# Reshaping a nanobody against an anti-sigma factor antagonist

The surface this nanobody covers is made of two helical stretches and their neighbouring loops, with mostly nonpolar side chains and a few polar ones among them. It belongs to an anti-sigma factor antagonist from unclassified Acidobacteriota, and the sequence may represent just one domain of that protein.

Target sequence: MIFLIWYNLNRTKGSSQSIVLLMKEKAMINLEKKENPEKKGVIISVDGKIDTNGTEALREKIRESLDDVDLRFVIIDLAKCDFITSVGLGMLVGAHKKANAIGKKLAFVNLHKNIESIFRITNLYTFFNVSSKAGQVWGE

Starting nanobody: EVQLQASGGGLVQAGGSLRLSCAASRSLSSFLQMGWYRQAPGKQRELVASILGEYTLPYPDSVKGRFAISRDNAENTVYLQMNSLKPEDTAVYYCNTLDGDFRAFWGQGTQVTVSS

The predicted pose of the binder on its target:
């Protein structure tokens, strides 16, 4: 889906044609949060690529969740994510270390085979908290 | 196109120390990950130490507290400091790197032999 954003520079066109500029280029990744207050957890579902833009969007969602005093578990659901850059991977390592430092648990579930392979060749599979399902992370 | 040269192996008595070096033909900042593996006769190659980005990953229990990985970006060299060596540390040690496309490059091994 393409969104056009009003840039305050569209005066170069005729005034009779209004251009409604929507949000630009946020369609590369979709991030959906679903909270479980009873378990003090949140699931961030990643649909798309953890590339340059996807890394920054995901970093912000993780930061918001780690800063939330009501949350103890932050779960990244990678079922619809089959691509990650080296920069994205470094971001996840940093987020994992931050979560540990503040007494929270960052975990990964539903790894696509491509992501699992990358976690394994980089020796991160045992470094990260990897589980099959969110319930296994918060004790169901 | 990436050349890694490992050196510093040799014969050492139990309880001794060795420092392995791995010189890279390219700036270390161009790699996602740098690491050391070892392979003893009849065993599978195992990870000993790794740096990913700016992070040193946890060491295996078999070497934790005795081995330390480090790097010198100015010399394009990765090091493995091995202290309190045991006979079971006897192996061929390999350095490796991964680039940003997850391609692996391996150095030639250097033999470490720890006598009792």
């Amino acid at each position: 889906m393409i969104f056009l954003i009003w840039y305050n520079l569209n005066r170069t066109k005729g005034s009779s044609q209004s251009i409604v500029l929507l949000m630009k280029e946020k369609a590369m990744i979709n991030l959906e949060k679903k909270e479980n207050p009873e378990k003090k957890g949140v699931i961030i579902s990643v649909d798309g690529k953890i590339d340059t833009n996807g890394t920054e969007a995901l970093r912000e969602k993780i930061r918001e969740s780690l800063d939330d005093v009501d949350l103890r578990f932050v779960i990244i659901d990678l079922a619809k994510c089959d691509f990650i850059t080296s920069v994205g991977l470094g971001m996840l390592v940093g987020a994992h270390k931050k979560a540990n430092a503040i007494g929270k648990k960052l975990a990964f579930v539903n790894l696509h085979k491509n992501i699992e392979s990358i976690f394994r060749i980089t020796n991160l599979y045992t470094f990260f908290n990897v589980s099959s399902k969110a319930g296994q992370v918060w004790g169901e | 196109e990436v050349q890694l040269q490992a050196s510093g192996g040799g014969l050492v008595q139990a309880g001794g120390s060795l420092r392995l070096s791995c010189a890279a033909s390219r700036s270390l900042s161009s790699f996602l990950q740098m690491g050391w593996y070892r392979q003893a006769p009849g065993k599978q190659r195992e990870l000993v130490a790794s740096i990913l980005g700016e992070y040193t990953l946890p060491y295996p229990d078999s070497v934790k507290g005795r081995f330390a990985i480090s790097r010198d970006n100015a010399e394009n060299t990765v090091y493995l400091q091995m202290n309190s060596l045991k006979p079971e540390d006897t192996a061929v040690y390999y350095c490796n790197t991964l680039d940003g496309d997850f391609r692996a490059f391996w150095g030639q091994g250097t033999q470490v032999t720890v006598s009792s």

All structures and binding outcomes here are computed, and none has been measured. Residues are numbered sequentially along each chain, without an antibody numbering scheme. Each round makes one replacement in the parent, meaning the best design so far. CDR1, CDR2 and CDR3 are the nanobody's binding loops.

## L32E

How would you describe the impact of L32E on binding? Negative, according to the prediction.

In the parent, L32 in CDR1 rests against the target's S86. With glutamate there, the nanobody cannot be placed reliably on the target, so the new contacts are unknown. One plausible cost is that a charged group must give up some of its surrounding water in a spot that leucine fills without that penalty. The starting design remains the parent.

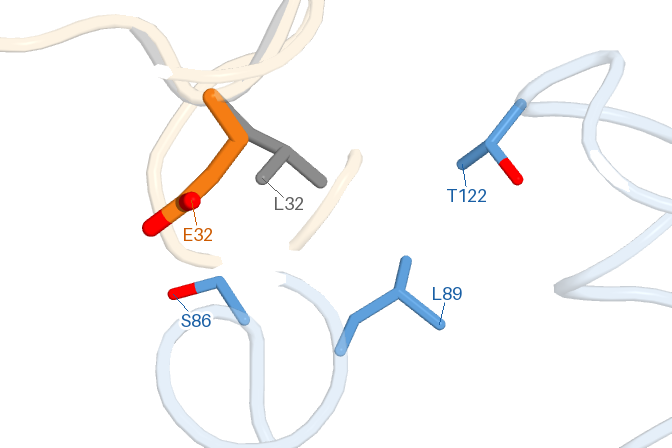
L32E is laid onto the earlier design's pose near S86, L89 and T122, with the old side chain gray, the new one orange and target residues blue, as in every close-up. Throughout, dashed lines are the polar contacts of just the one model drawn; a bond that most other predictions lack is treated as absent in the text.

## L98S

Is L98S harmful or helpful to the complex with the target? Harmful, and predicted to be severely so.

L98 in CDR3 lies against I121 and T122 on a target helix. Serine is much shorter and is polar, and the variant yields no trustworthy binding arrangement. Leucine probably supplies a nonpolar cover for these residues that serine cannot, so it stays.

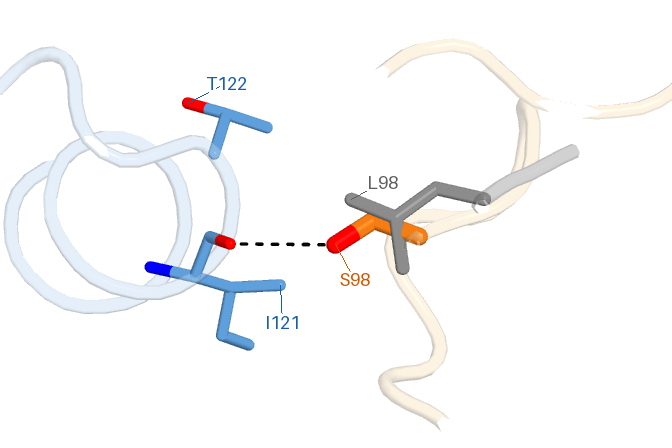
L98S is shown beside target residues I121 and T122.

## L52F

Does L52F undermine what the parent already does well against the target? No, it builds on it, and predicted binding improves.

L52 in CDR2 touches the target's T122 and L124. Phenylalanine keeps these contacts and also reaches L89, G90 and V93 on the other helix. Glycine has no side chain, so G90 may leave room for a flat ring to settle between its nonpolar neighbours.

Elsewhere, the nanobody's L57 gains contact with the target's N123, while its Y55 leaves G94 and its Q33 loses a hydrogen bond to the T122 backbone. The broader coverage seems to outweigh these losses, and L52F is carried forward.

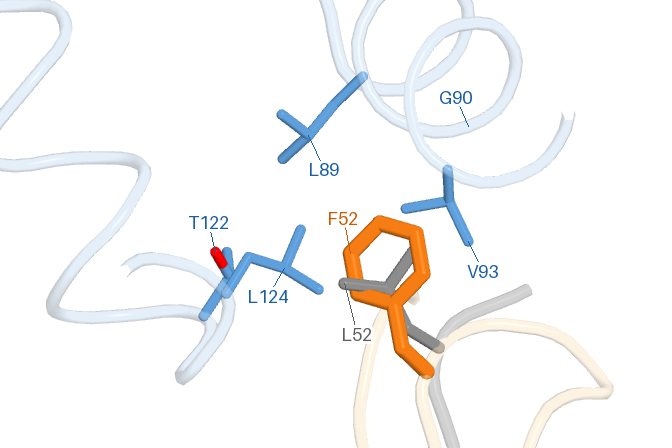
L52F is shown with target residues L89, G90, V93, T122 and L124.

## G100A

If G100A were adopted, would it be worth keeping for binding purposes? Not especially, as computed binding barely changes.

G100 in CDR3 only grazes the target's S86, and alanine does the same. The nanobody's F102 picks up a contact with the target's T85, to no clear benefit. The added methyl group appears to have little to lean on, and the parent keeps glycine.

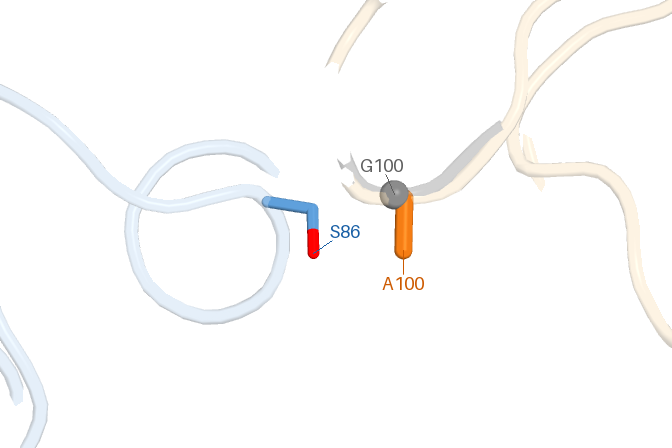
G100A is shown next to the target's S86.

## G100T

How would you describe the impact of G100T on binding? Negligible, by the prediction.

Threonine brings a branch and a hydroxyl group, yet it too merely brushes the target's S86. Together with the alanine result, this suggests that position 100 sits at the rim of the interface, where a small side chain neither helps nor obstructs. The parent is unchanged.

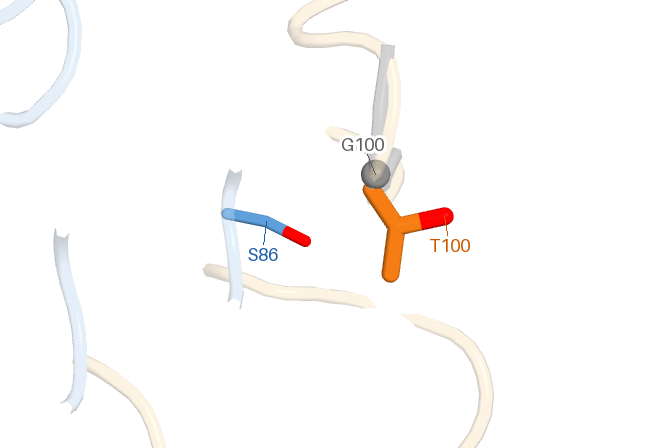
G100T is shown next to the target's S86.

## F102E

Is F102E harmful or helpful to the complex with the target? Harmful, with a large predicted loss.

F102 in CDR3 spans both helices, touching the target's S86, L89, I118, I121 and T122. With glutamate, the modelling settles on no dependable complex. The likely reason is twofold: the broad ring is gone, and a negative charge now faces a largely oily patch with no positive partner in it. F102 is retained.

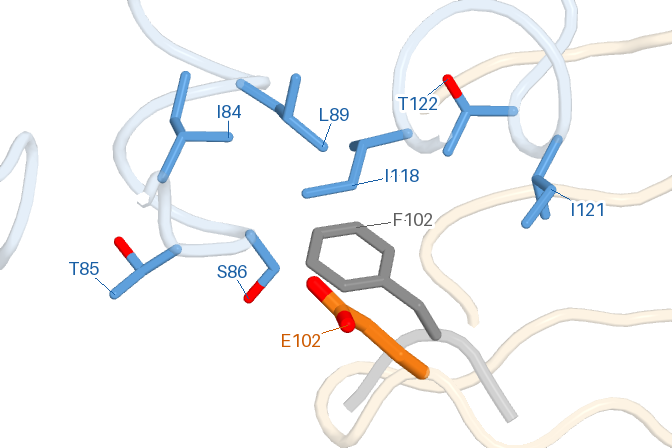
F102E is shown among target residues I84, T85, S86, L89, I118, I121 and T122.

## L57M

Does L57M undermine what the parent already does well against the target? No, it is predicted to keep pace.

L57 in CDR2 meets N123, L124 and F127 on a target loop, and methionine keeps only the F127 contact. Meanwhile, the nanobody's Q33 regains its hydrogen bond to the T122 backbone, and its F102 loses touch with I121. These changes may offset one another, or a flexible nonpolar side chain may simply be adequate here. With no clear gain, leucine stays.

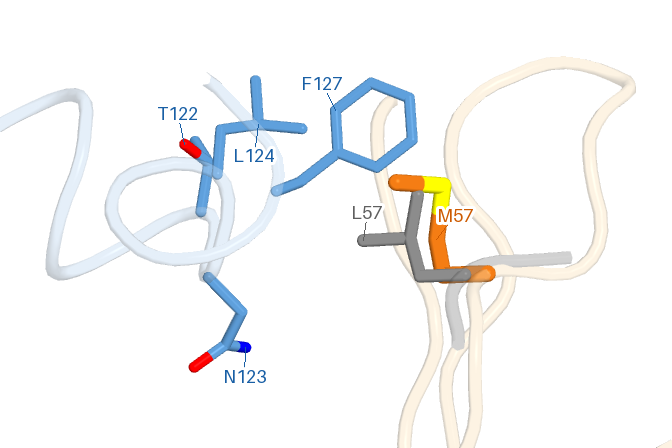
L57M is shown with target residues T122, N123, L124 and F127.

## L57Q

If L57Q were adopted, would it be worth keeping for binding purposes? No, predicted binding declines with it.

Glutamine still touches the target's N123 and forms hydrogen bonds to the backbone of T122 and N123, but it abandons L124 and F127. The nanobody's F102 also gains contact with T85.

New hydrogen bonds need not be a net gain, because the groups involved would otherwise bond to water. Since methionine holds on to F127 and keeps pace, nonpolar contact with that ring may be the more valuable feature. The parent keeps L57.

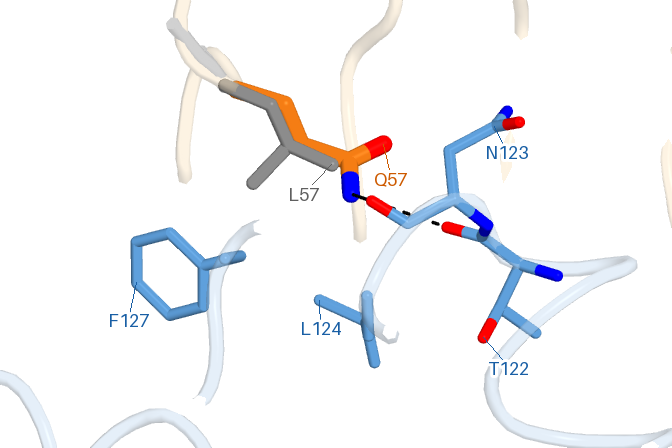
L57Q is shown with target residues T122, N123, L124 and F127.

## F52S

How would you describe the impact of F52S on binding? Strongly negative, as modelled.

The parent's F52 bridges the target's L89, G90 and V93 on one side and T122 and L124 on the other. Serine is far too short to span that distance, and no convincing bound arrangement emerges. Removing the ring presumably leaves a nonpolar hollow unfilled. F52 stays.

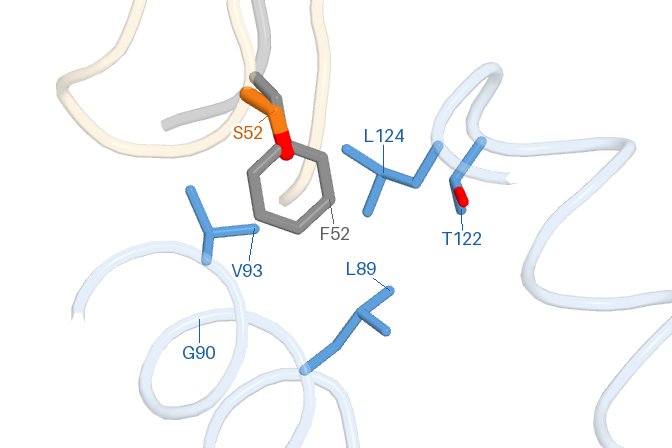
F52S is shown with target residues L89, G90, V93, T122 and L124.

## F52Q

Is F52Q harmful or helpful to the complex with the target? Harmful, and the predicted drop is large.

Glutamine offers more reach than serine toward the patch around the target's L89, V93 and L124, but the nanobody's placement is again uncertain. Length alone therefore seems insufficient, probably because a polar amide is a poor partner for these hydrocarbon side chains. The parent is kept.

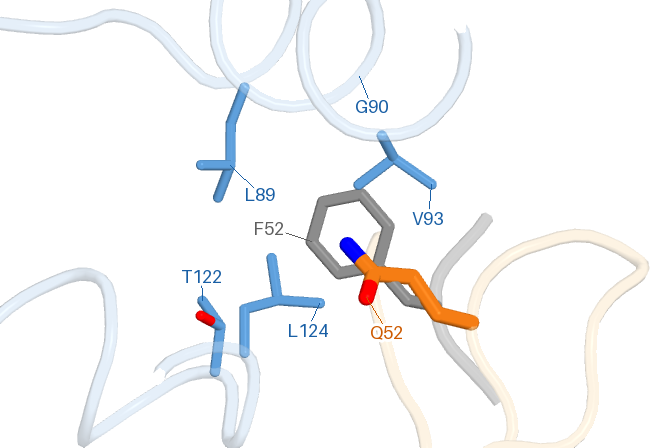
F52Q is shown with target residues L89, G90, V93, T122 and L124.

## F52Y

Does F52Y undermine what the parent already does well against the target? Yes, it is predicted to weaken binding, though less than serine or glutamine does.

Tyrosine preserves the contacts with the target's L89, V93, T122 and L124, but loses G90. Its only chemical difference from phenylalanine is a hydroxyl group, which may crowd the site or be buried without a good partner. Phenylalanine remains in place.

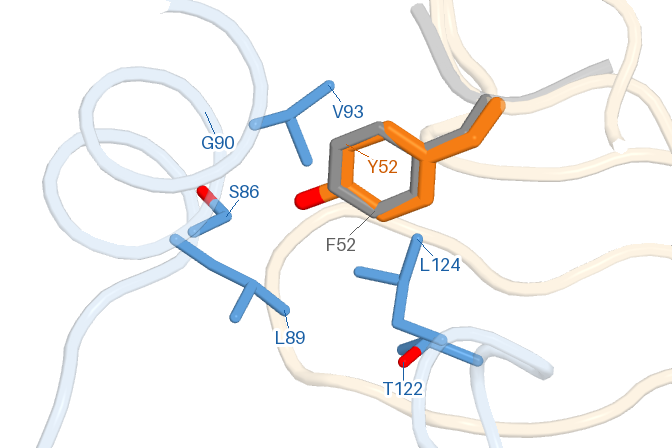
F52Y is shown with target residues S86, L89, G90, V93, T122 and L124.

## Y55D

If Y55D were adopted, would it be worth keeping for binding purposes? Yes, computed binding improves with it.

Y55 in CDR2 leans on the target's V93 and K97. Aspartate gives up V93 but stays against K97 and forms a salt bridge with it, a pairing of opposite charges. Unlike the glutamates tried earlier, this acid has an evident positive partner, which probably explains why it suits the site.

Other changes may contribute. The nanobody's S50 now meets N123, its F102 reaches T85, and its G100 backbone forms a hydrogen bond to S86. Y55D joins L52F in the parent.

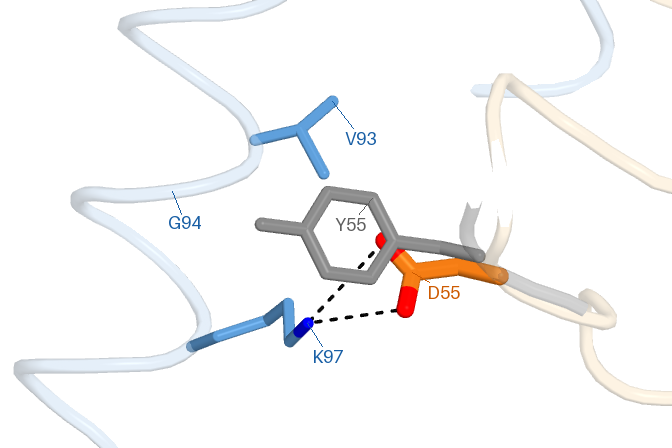
Y55D is shown with target residues V93, G94 and K97.

## F52I

How would you describe the impact of F52I on binding? Sharply negative, the prediction says.

In the current parent, F52 touches the target's L89, V93, T122 and L124, whereas isoleucine reaches only L124. The nanobody's Q33 recovers its hydrogen bond to the T122 backbone, but the S50 contact with N123 and the G100 hydrogen bond to S86 both disappear.

Being nonpolar is apparently not enough. Isoleucine is smaller than phenylalanine and branches close to the backbone, which likely keeps it from bridging the two helices. F52 is kept.

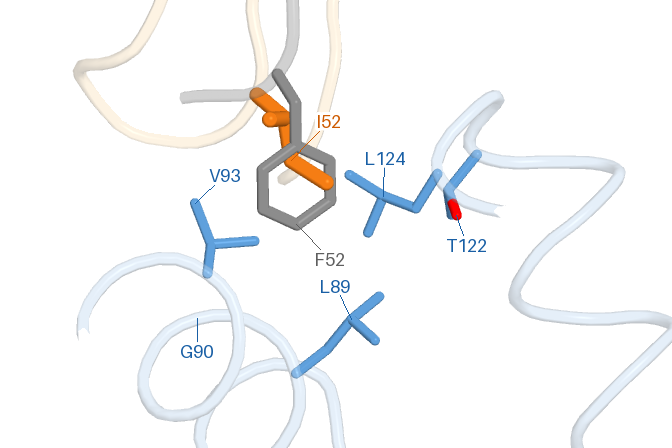
F52I is shown with target residues L89, G90, V93, T122 and L124.

## F31Y

Is F31Y harmful or helpful to the complex with the target? Neither, since it is predicted to be roughly neutral.

Position 31 in CDR1 makes no lasting contact with the target as either phenylalanine or tyrosine, so the added hydroxyl has little chance to act directly. The hydrogen bond from the nanobody's G100 backbone to the target's S86 is lost without a clear penalty, suggesting that it is not essential. The parent keeps F31.

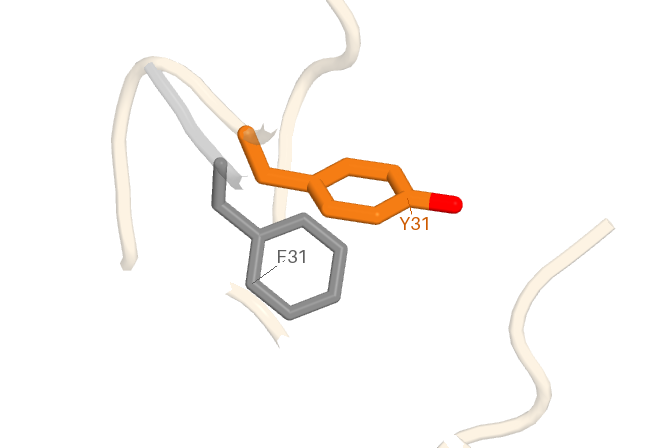
F31Y is shown alone, with no target residue close enough to be drawn.

## P58I

Does P58I undermine what the parent already does well against the target? No, it builds on it, with better predicted binding.

P58 in CDR2 touches the target's F127, and isoleucine keeps that contact while adding N123. The surrounding contacts also shift. The nanobody's T56 now meets V93 and forms a hydrogen bond to K97, and its F52 regains G90. Its S50 and L57 leave N123, while D55 sits less snugly against K97 but retains the salt bridge.

Proline restricts the backbone, so replacing it may let the loop settle differently as well as supplying a larger nonpolar side chain. This round cannot separate the two effects. P58I is carried forward.

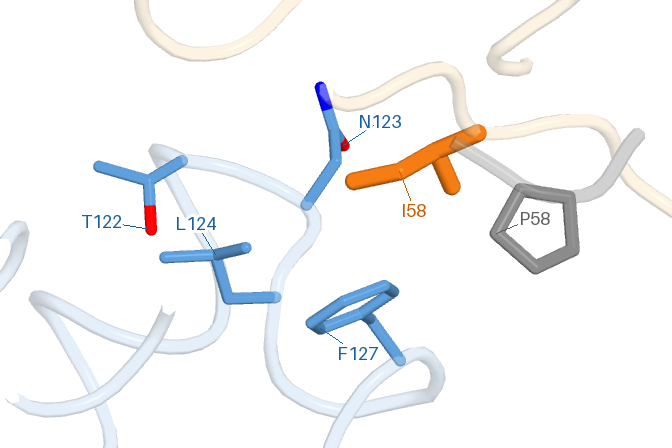
P58I is shown with target residues T122, N123, L124 and F127.

## G100A

If G100A were adopted in this newer parent, would it be worth keeping for binding purposes? Not especially, because predicted binding again stays about level.

The nanobody's G100 now forms a hydrogen bond to the target's S86 through its backbone, and alanine preserves it. A backbone bond needs no particular side chain as long as the loop holds its shape, which fits the indifference seen earlier. Glycine stays.

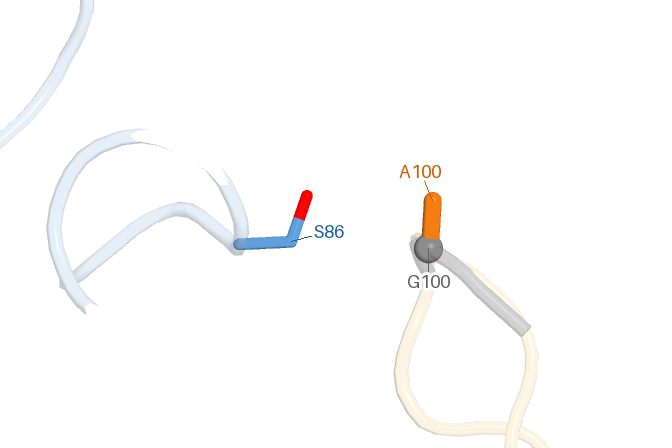
G100A is shown in the newer parent beside the target's S86.

## L52F/Y55D/P58I

The best design overall carries L52F/Y55D/P58I, all in CDR2. It is predicted to bind far better than the starting nanobody, and its interface is modelled with confidence.

Final nanobody: EVQLQASGGGLVQAGGSLRLSCAASRSLSSFLQMGWYRQAPGKQRELVASIFGEDTLIYPDSVKGRFAISRDNAENTVYLQMNSLKPEDTAVYYCNTLDGDFRAFWGQGTQVTVSS

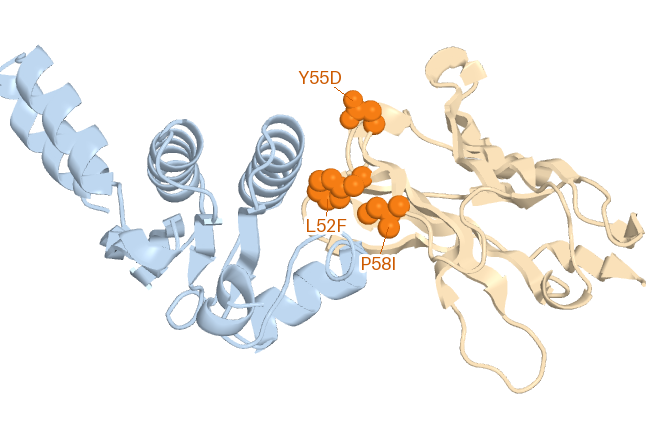
The whole final complex is shown with the target pale blue, the nanobody pale orange and the side chains that differ from the start as orange spheres.

## What does this target want from a binder?

The predictions favor nonpolar coverage of both helices. Phenylalanine is the best residue tried at nanobody position 52, where it spans the target's L89, G90, V93, T122 and L124. The nanobody's F102 and L98 cover the adjoining patch around I121 and T122, and its L32 rests against S86.

Around that core, they favor aspartate at 55 to pair with the target's K97, supported by a hydrogen bond from T56. Near the target's F127, they favor isoleucine over proline at 58, and leucine or methionine over glutamine at 57, a comparison made before position 58 changed. The framework residues Y37 and L47 meet the target's N123 in both the starting and final designs, although neither is tested. Positions 31 and 100 tolerate the modest replacements tried but gain nothing clear from them.

The predictions argue against glutamate at 32 or 102, serine at 98, and smaller or more polar substitutes for F52, even tyrosine. They also argue against trading nonpolar contact for hydrogen bonds at 57. Among the charges tried, they favor only the one that finds an opposite charge on the target.